Side-chain substitutions in a minibinder directed at Caldisphaera Gar1

The target was Gar1 from Caldisphaera, a protein of the H/ACA RNA-protein complex that converts uridine to pseudouridine in RNA. The site lay on a group of β-strands and their adjoining loops, where aliphatic and aromatic side chains were bordered by polar and charged ones.

The target sequence, which may represent a single domain of the protein, was: MYNKKGEVLLPVPSNKKLELLGKPRNIIFNYILVNIENKGLKLKINSNVYDSKFNLIGKISDIIGNVNKPYAVVKLSKDKINMNDVFFVEVKRYWNRYHKR

The starting design was a minibinder of 63 residues: MIKELFIDGRLVEVEVPDGMTVKEMNEYVLDYLKKNGIIPDDMTQKEFEKKYKKESIYELALQ

In silico complex, binder last:
């Protein structure tokens, strides 16, 4: 769950932060195609992806589509996926000093 | 739910029962495609994935 501004209501207590990724579109074999609904987000390959209950569901495998309809391809590590859920991605805080992006 | 795939350049939609695991969905879809003559009856799950996984992932992104 997140507030009206799309912020995560349950803070991450470490040097990592969860950011909104988006809603799933389709499961294709052991991958899930997820709409990237947080367009300011800088995604990295192998970043961990979590469901709304903060369970790990997989890792970013690819980022595809066009600037208007971008998708994350997530390699699943879990066999039960709630397609009505919203997913979140882990981002690192250490780069945030002044010139890493 | 509706599962979308691309098979030889065509969008194919399969209605899959809710509550299935990923493995169960994949098996259901494979069986459906065989029964409807969309893929060969003797194609294994492994062969199906190898042939159509990339096509489905990348073509859905273009929709």

All structures and binding changes described here were computational predictions, and none was observed experimentally.

In the starting model, Lys3 and Glu4 on the first strand of the binder made polar contacts with target Arg25, Asn26 and Ile27. Binder residues 21 to 23, at the start of the first helix, met the target loop containing Asp79. The second helix ran from target Phe29 across Ile28, Tyr31 and Val73 to Ile64 and Tyr71. Each variant was made from, and compared with, the best design available at that point, termed the parent.

On a first assessment, Glu4Asp + Tyr58Phe was predicted to hurt binding. In the parent, binder Glu4 formed a salt bridge with target Arg25 and hydrogen-bonded through its backbone to target Asn26. Binder Tyr58, on the second helix, hydrogen-bonded to target Asp62 and lay against Ile64. The variant could not be placed reliably on the target. A shorter acid and a missing hydroxyl could each have cost a polar contact, but their effects were not separated.

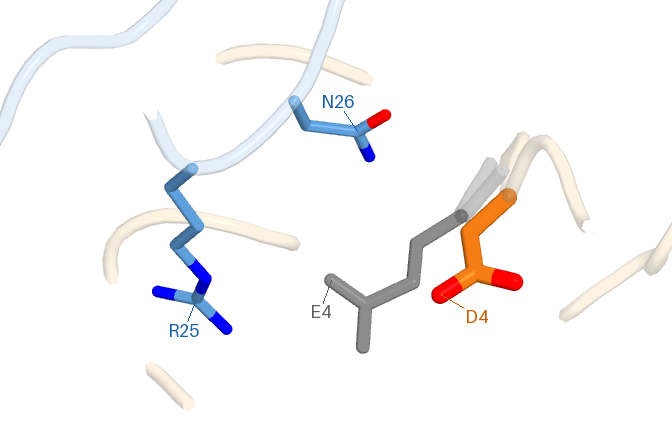
Binder Glu4Asp is shown beside target Arg25 and Asn26, with the old side chain in gray, the new one in orange and target residues in blue. Dashes in these pictures mark polar contacts in a single prediction; the discussion ignores those that don't recur across predictions.

Ala61Ile, near the end of the second helix, was expected to weaken binding. The alanine methyl group had rested against target Ile64 and Tyr71, whereas the variant gave no dependable bound arrangement. Although isoleucine suits a hydrophobic surface chemically, its branched side chain may have needed more room than was available.

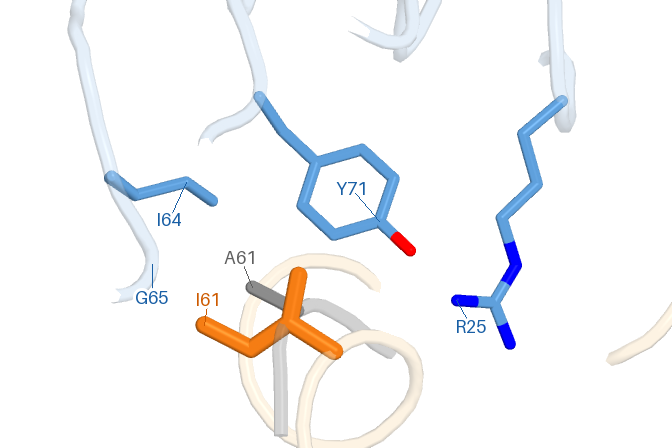
Binder Ala61Ile is shown with target Arg25, Ile64, Gly65 and Tyr71.

The prediction for Phe48Leu, in the second helix, was that it strengthened binding greatly, and this variant became the parent. Leucine lay against target Phe29, as phenylalanine had, and a new hydrogen bond joined binder Asn26 to target Asn30. Packing was lost between binder Ser56 and target Ile28, and between binder Leu60 and target Leu33. The smaller side chain plausibly allowed the binder to settle more closely around the Phe29 loop, outweighing these losses.

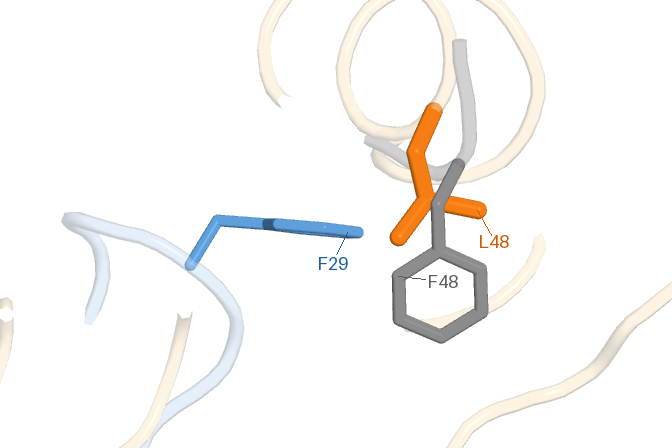
Binder Phe48Leu is shown with target Phe29.

Relative to this parent, Met25Ile in the first helix appeared to disfavor complex formation in the model. Both side chains only grazed target Ile27, but the hydrogen bond from binder Asn26 to target Asn30 disappeared. A β-branched residue is generally less well suited to a helix than methionine, so the effect may have arisen within the binder.

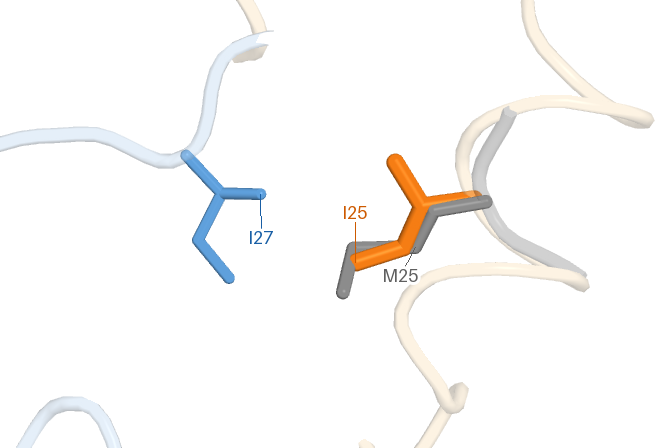
Binder Met25Ile is shown with target Ile27.

With Leu5Glu + Ser56Arg in the binder, the complex was predicted to be far less stable. In the parent, Leu5 on the first strand contacted target Phe29, and Ser56 on the second helix brushed target Ile28. No reliable placement emerged for the variant. Both substitutions put charge beside nonpolar target residues, where shedding water would be costly, and either could have been responsible.

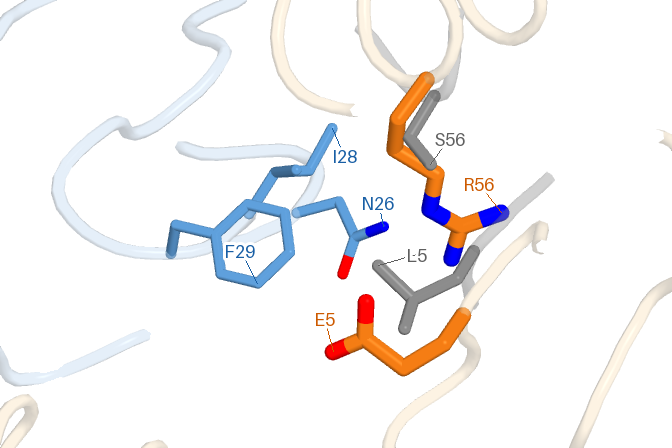
Binder Leu5Glu + Ser56Arg is shown with target Asn26, Ile28 and Phe29.

At first reading of the prediction, Val22Ala seemed to hurt binding severely. At the start of the first helix, the valine had rested against target Ile27 and Asp79 while its backbone hydrogen-bonded to Asp79. The bound position of the variant was uncertain. Since alanine retains the same backbone groups, the result suggested that the valine side chain was needed to seat this end of the helix.

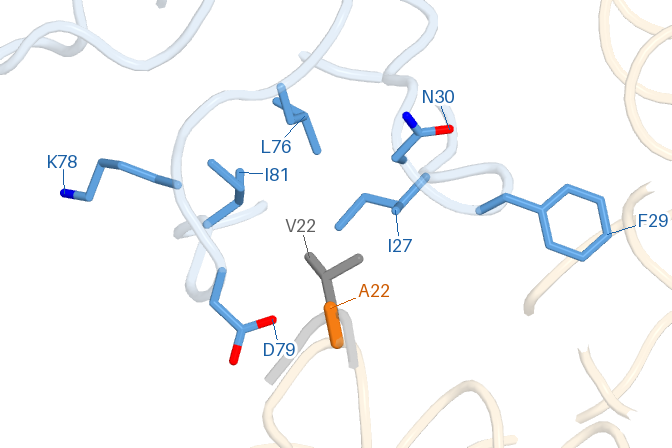
Binder Val22Ala is shown with target residues including Ile27, Phe29, Leu76, Asp79 and Ile81.

Asn26Thr, in the binder's first helix, was expected to weaken binding substantially. Threonine preserved the contact with target Phe29 but lost the hydrogen bond to target Asn30, and closer packing of binder Met25 on target Ile27 did not compensate. The asparagine amide probably offered a reach and geometry that the shorter threonine could not reproduce.

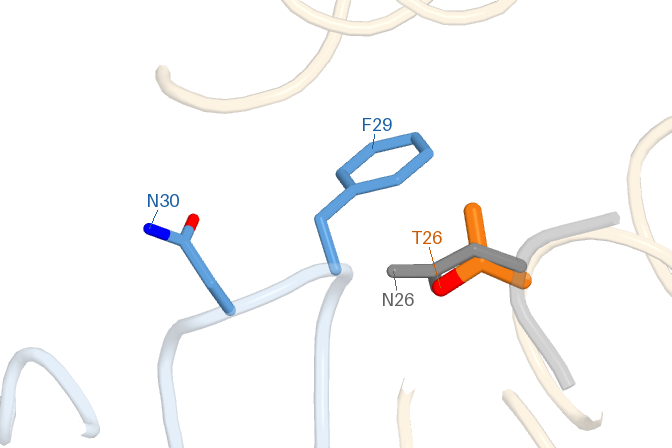
Binder Asn26Thr is shown with target Phe29 and Asn30.

The computed estimate for Leu48Tyr + Ala61Phe was that it weakened binding greatly. Binder Leu48 had contacted target Phe29, and binder Ala61 had contacted target Ile64 and Tyr71, but the variant yielded no trustworthy complex for comparison. Aromatic rings may have crowded either part of the second helix, and this variant alone could not show which mattered.

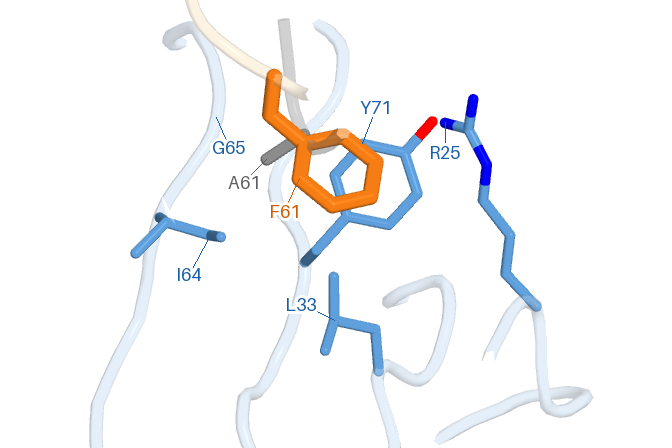
Binder Ala61Phe is shown with target Arg25, Leu33, Ile64, Gly65 and Tyr71.

Compared with the parent, Ala61Asp was predicted to disfavor complex formation strongly. Aspartate gave up the contacts with target Ile64 and Tyr71, instead touching target Gly65 and hydrogen-bonding to its backbone. Binder Glu4 lost its hydrogen bond to target Asn26, while binder Leu60 lost both its backbone hydrogen bond to target Arg25 and its packing against Ile28. The new polar contact appeared to be a poor exchange. Together with the isoleucine result, this suggested that position 61 needed to be both small and nonpolar.

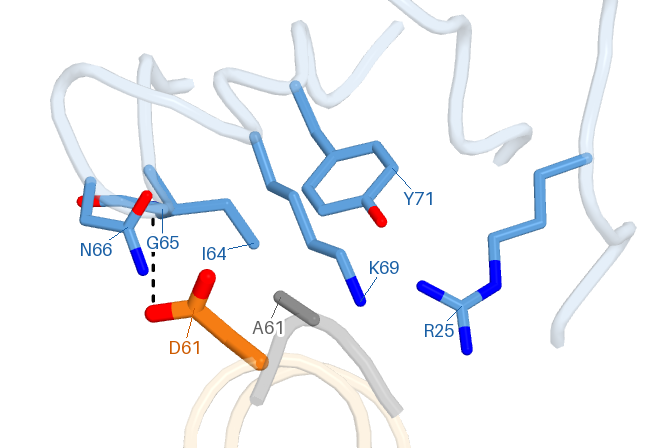
Binder Ala61Asp is shown with target Arg25, Ile64, Gly65, Asn66, Lys69 and Tyr71.

When the binder acquired Leu48Tyr alone, the modelled complex was much less stable. Tyrosine still lay against target Phe29, but binder Leu5 no longer did, and the hydrogen bond from binder Asn26 to target Asn30 was lost. The ring apparently kept its own contact at the expense of its neighbors. This substitution could thus have accounted for the earlier double variant, leaving the separate effect of Ala61Phe unknown.

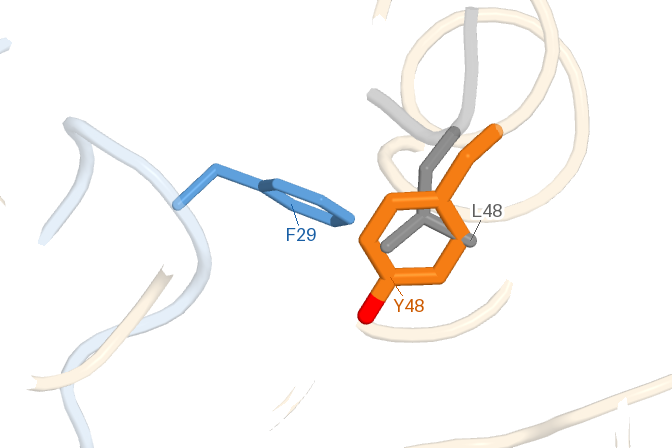
Binder Leu48Tyr is shown with target Phe29.

On initial assessment, Ile57Leu in the second helix was predicted to help binding, and it was carried forward with Phe48Leu. Leucine retained the contacts of isoleucine with target Ile28, Tyr31 and Val73, and also reached Leu33. Because the two residues are isomers, the gain was most readily attributed to shape, with branching one carbon further from the backbone fitting this hydrophobic surface better.

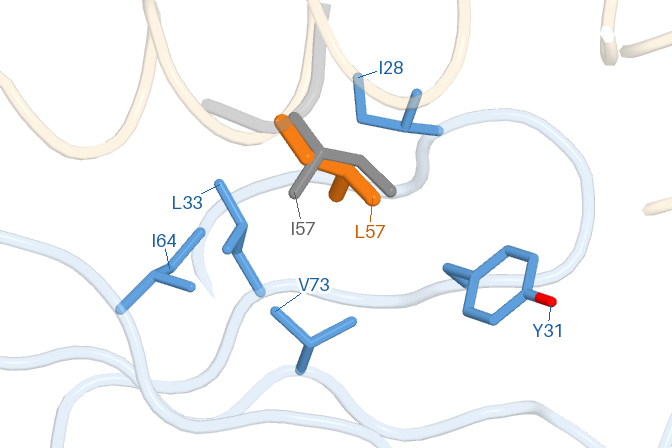
Binder Ile57Leu is shown with target Ile28, Tyr31, Leu33, Ile64 and Val73.

Tyr28Phe, in the binder's first helix, was expected to leave binding about as it was, and the parent was retained. Neither residue made a persistent contact with the target, consistent with the hydroxyl contributing little to the interface.

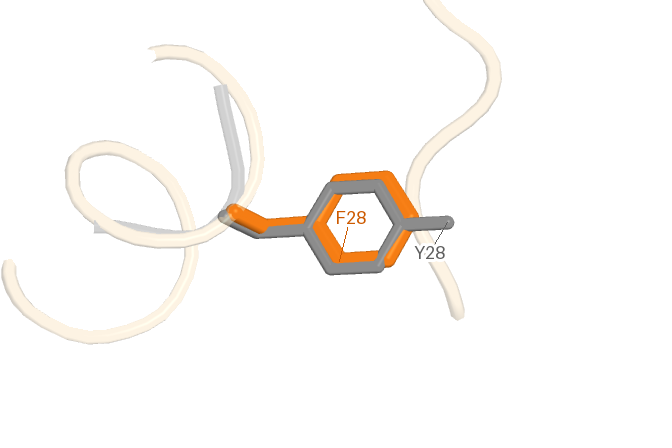
Binder Tyr28Phe is shown with no target residue close enough to be drawn.

The prediction for Leu48Trp was that it weakened binding markedly. Tryptophan maintained contact with target Phe29, and binder Ser56 regained its packing against target Ile28. However, binder Leu5 lost its contact with Phe29, and the hydrogen bonds from binder Glu4 to target Asn26 and from binder Asn26 to target Asn30 disappeared. The Asn30 bond had now been absent with phenylalanine, tyrosine and tryptophan at position 48, suggesting that aromatic residues there were too bulky for the surrounding contacts.

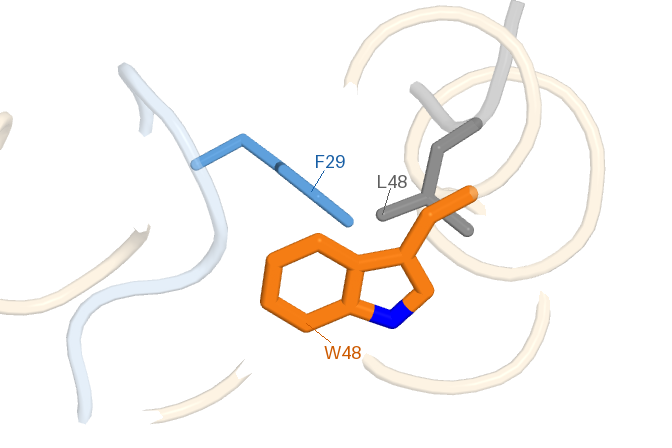
Binder Leu48Trp is shown with target Phe29.

Relative to the parent, Tyr28Phe + Ser56Thr appeared to favor complex formation in the model, and both substitutions were carried forward. Binder Phe28 had no lasting contact with the target. Binder Thr56 packed against target Ile28, which serine had only brushed, while binder Leu57 lost its contact with target Tyr31. Since Tyr28Phe alone had been neutral in the same parent, the added methyl group of threonine was the likely source of the gain, although Ser56Thr was not examined alone.

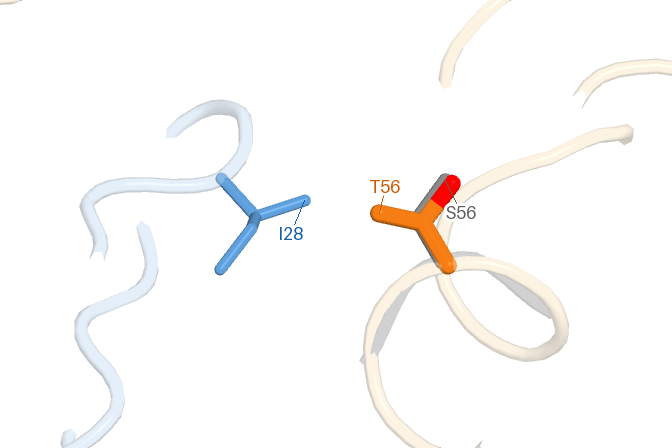
Binder Ser56Thr is shown with target Ile28.

With Lys23His + Tyr52Phe added to the new parent, the complex was predicted to be far less stable. Binder residue 23, in the first helix, kept its backbone hydrogen bond to target Asp79, and residue 52, in the second, remained in marginal contact with target Phe29. The backbones of binder Gly19 and Gln63 gained hydrogen bonds to target Lys80 and Lys69, respectively, while binder Thr21 lost its packing against Lys80. These changes neither explained so large a decline nor identified the substitution responsible.

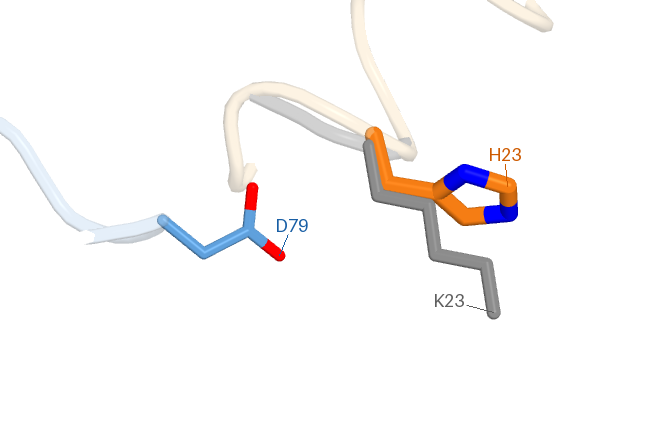
Binder Lys23His is shown with target Asp79.

A fresh look at Met25Ile, now in the updated parent, indicated that it hurt predicted binding. Contact with target Ile27 was slight before and after, and this time no other contact was lost. The hydrogen bond lost earlier therefore could not explain both results, whereas a cost to the binder's own helix or core remained plausible.

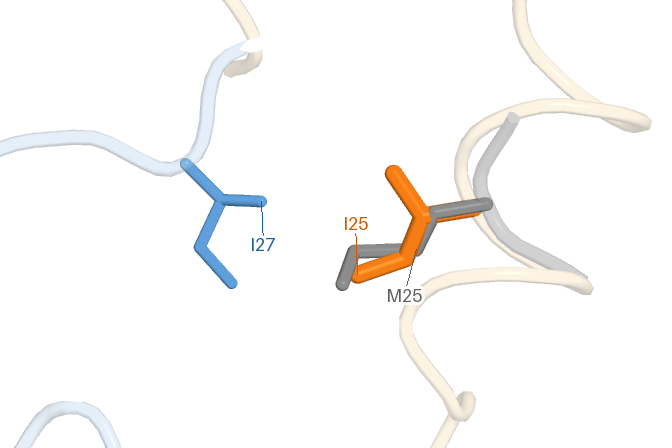
Binder Met25Ile is shown beside target Ile27.

Gln45Met, in the second helix, was expected to leave binding essentially unchanged, and it was not adopted. Methionine lay against target Phe29, which glutamine had scarcely reached. Several binder residues already surrounded that ring, so further packing may have had little to add.

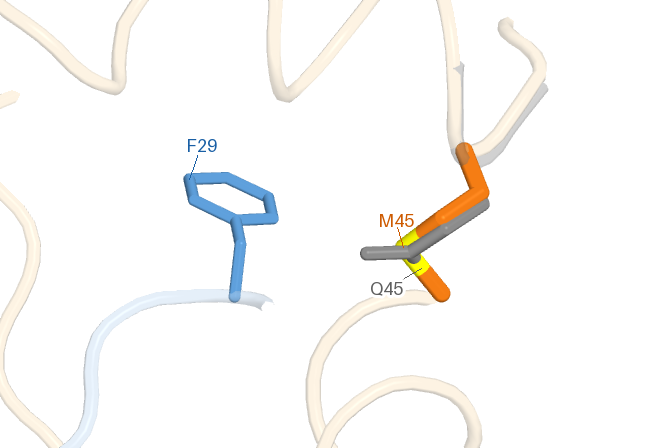
Binder Gln45Met is shown with target Phe29.

The computed estimate for Leu60Phe + Ala61Tyr was that it weakened binding greatly. Binder Leu60 had lain against target Asn26, Ile28 and Leu33 and hydrogen-bonded through its backbone to Arg25, whereas phenylalanine only rested against Arg25. Tyrosine at position 61 merely skimmed target Ile64 and Gly65, in place of the packing of alanine against Ile64 and Tyr71. Binder Glu4 also lost its hydrogen bond to target Asn26, and binder Thr21 its contact with target Lys80. The added bulk probably unseated the end of the helix, though the share of each ring was unresolved.

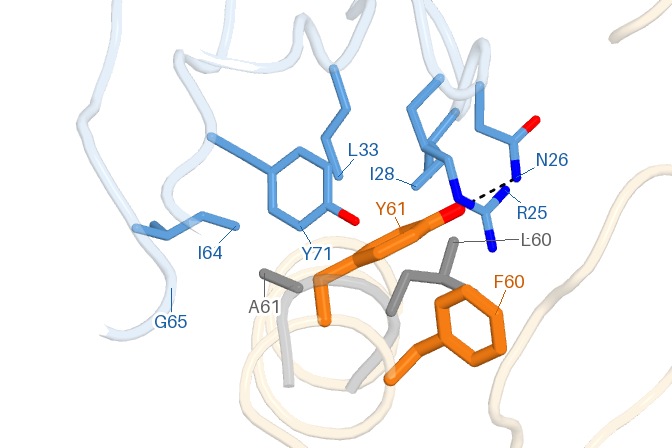
Binder Leu60Phe + Ala61Tyr is shown with target Arg25, Asn26, Ile28, Leu33, Ile64, Gly65 and Tyr71.

The best design overall carried Tyr28Phe + Phe48Leu + Ser56Thr + Ile57Leu. It was predicted to bind far better than the starting design, and its interface was modelled with confidence.

Its sequence was: MIKELFIDGRLVEVEVPDGMTVKEMNEFVLDYLKKNGIIPDDMTQKELEKKYKKETLYELALQ

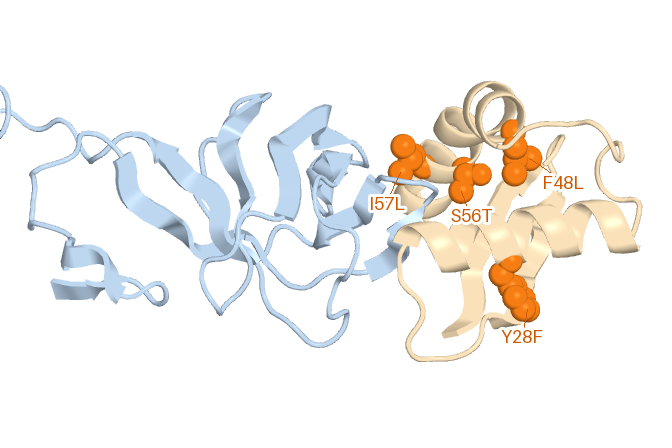
The whole final complex is shown with the target in pale blue, the binder in pale orange and the side chains that differ from the starting design as orange spheres.

Taken together, the predictions favored a binder that covered the hydrophobic surface of Gar1 with closely fitting aliphatic side chains. On the second helix, these were leucine at position 48 against target Phe29, leucine at 57 against target Ile28, Leu33 and Val73, and alanine at 61 against target Ile64 and Tyr71. Threonine at 56 and leucine at 60, both beside target Ile28, were supported by paired substitutions only. On the first helix, the predictions favored valine at 22, against target Ile27 and Asp79, and asparagine at 26, within hydrogen-bonding reach of target Asn30. The best design also kept binder Leu5 against target Phe29, along with hydrogen bonds from binder Glu4 and Tyr58 to target Asn26 and Asp62, respectively, although their individual contributions were not isolated.

The predictions disfavored aromatic residues at binder position 48, larger or charged residues at 61, alanine at 22, isoleucine at 25 and threonine at 26. Less directly, they argued against placing charge beside target Ile28 and Phe29. An added contact was not sufficient in itself, and the favored side chains were those that fitted their own part of the surface while leaving the surrounding hydrogen bonds in place.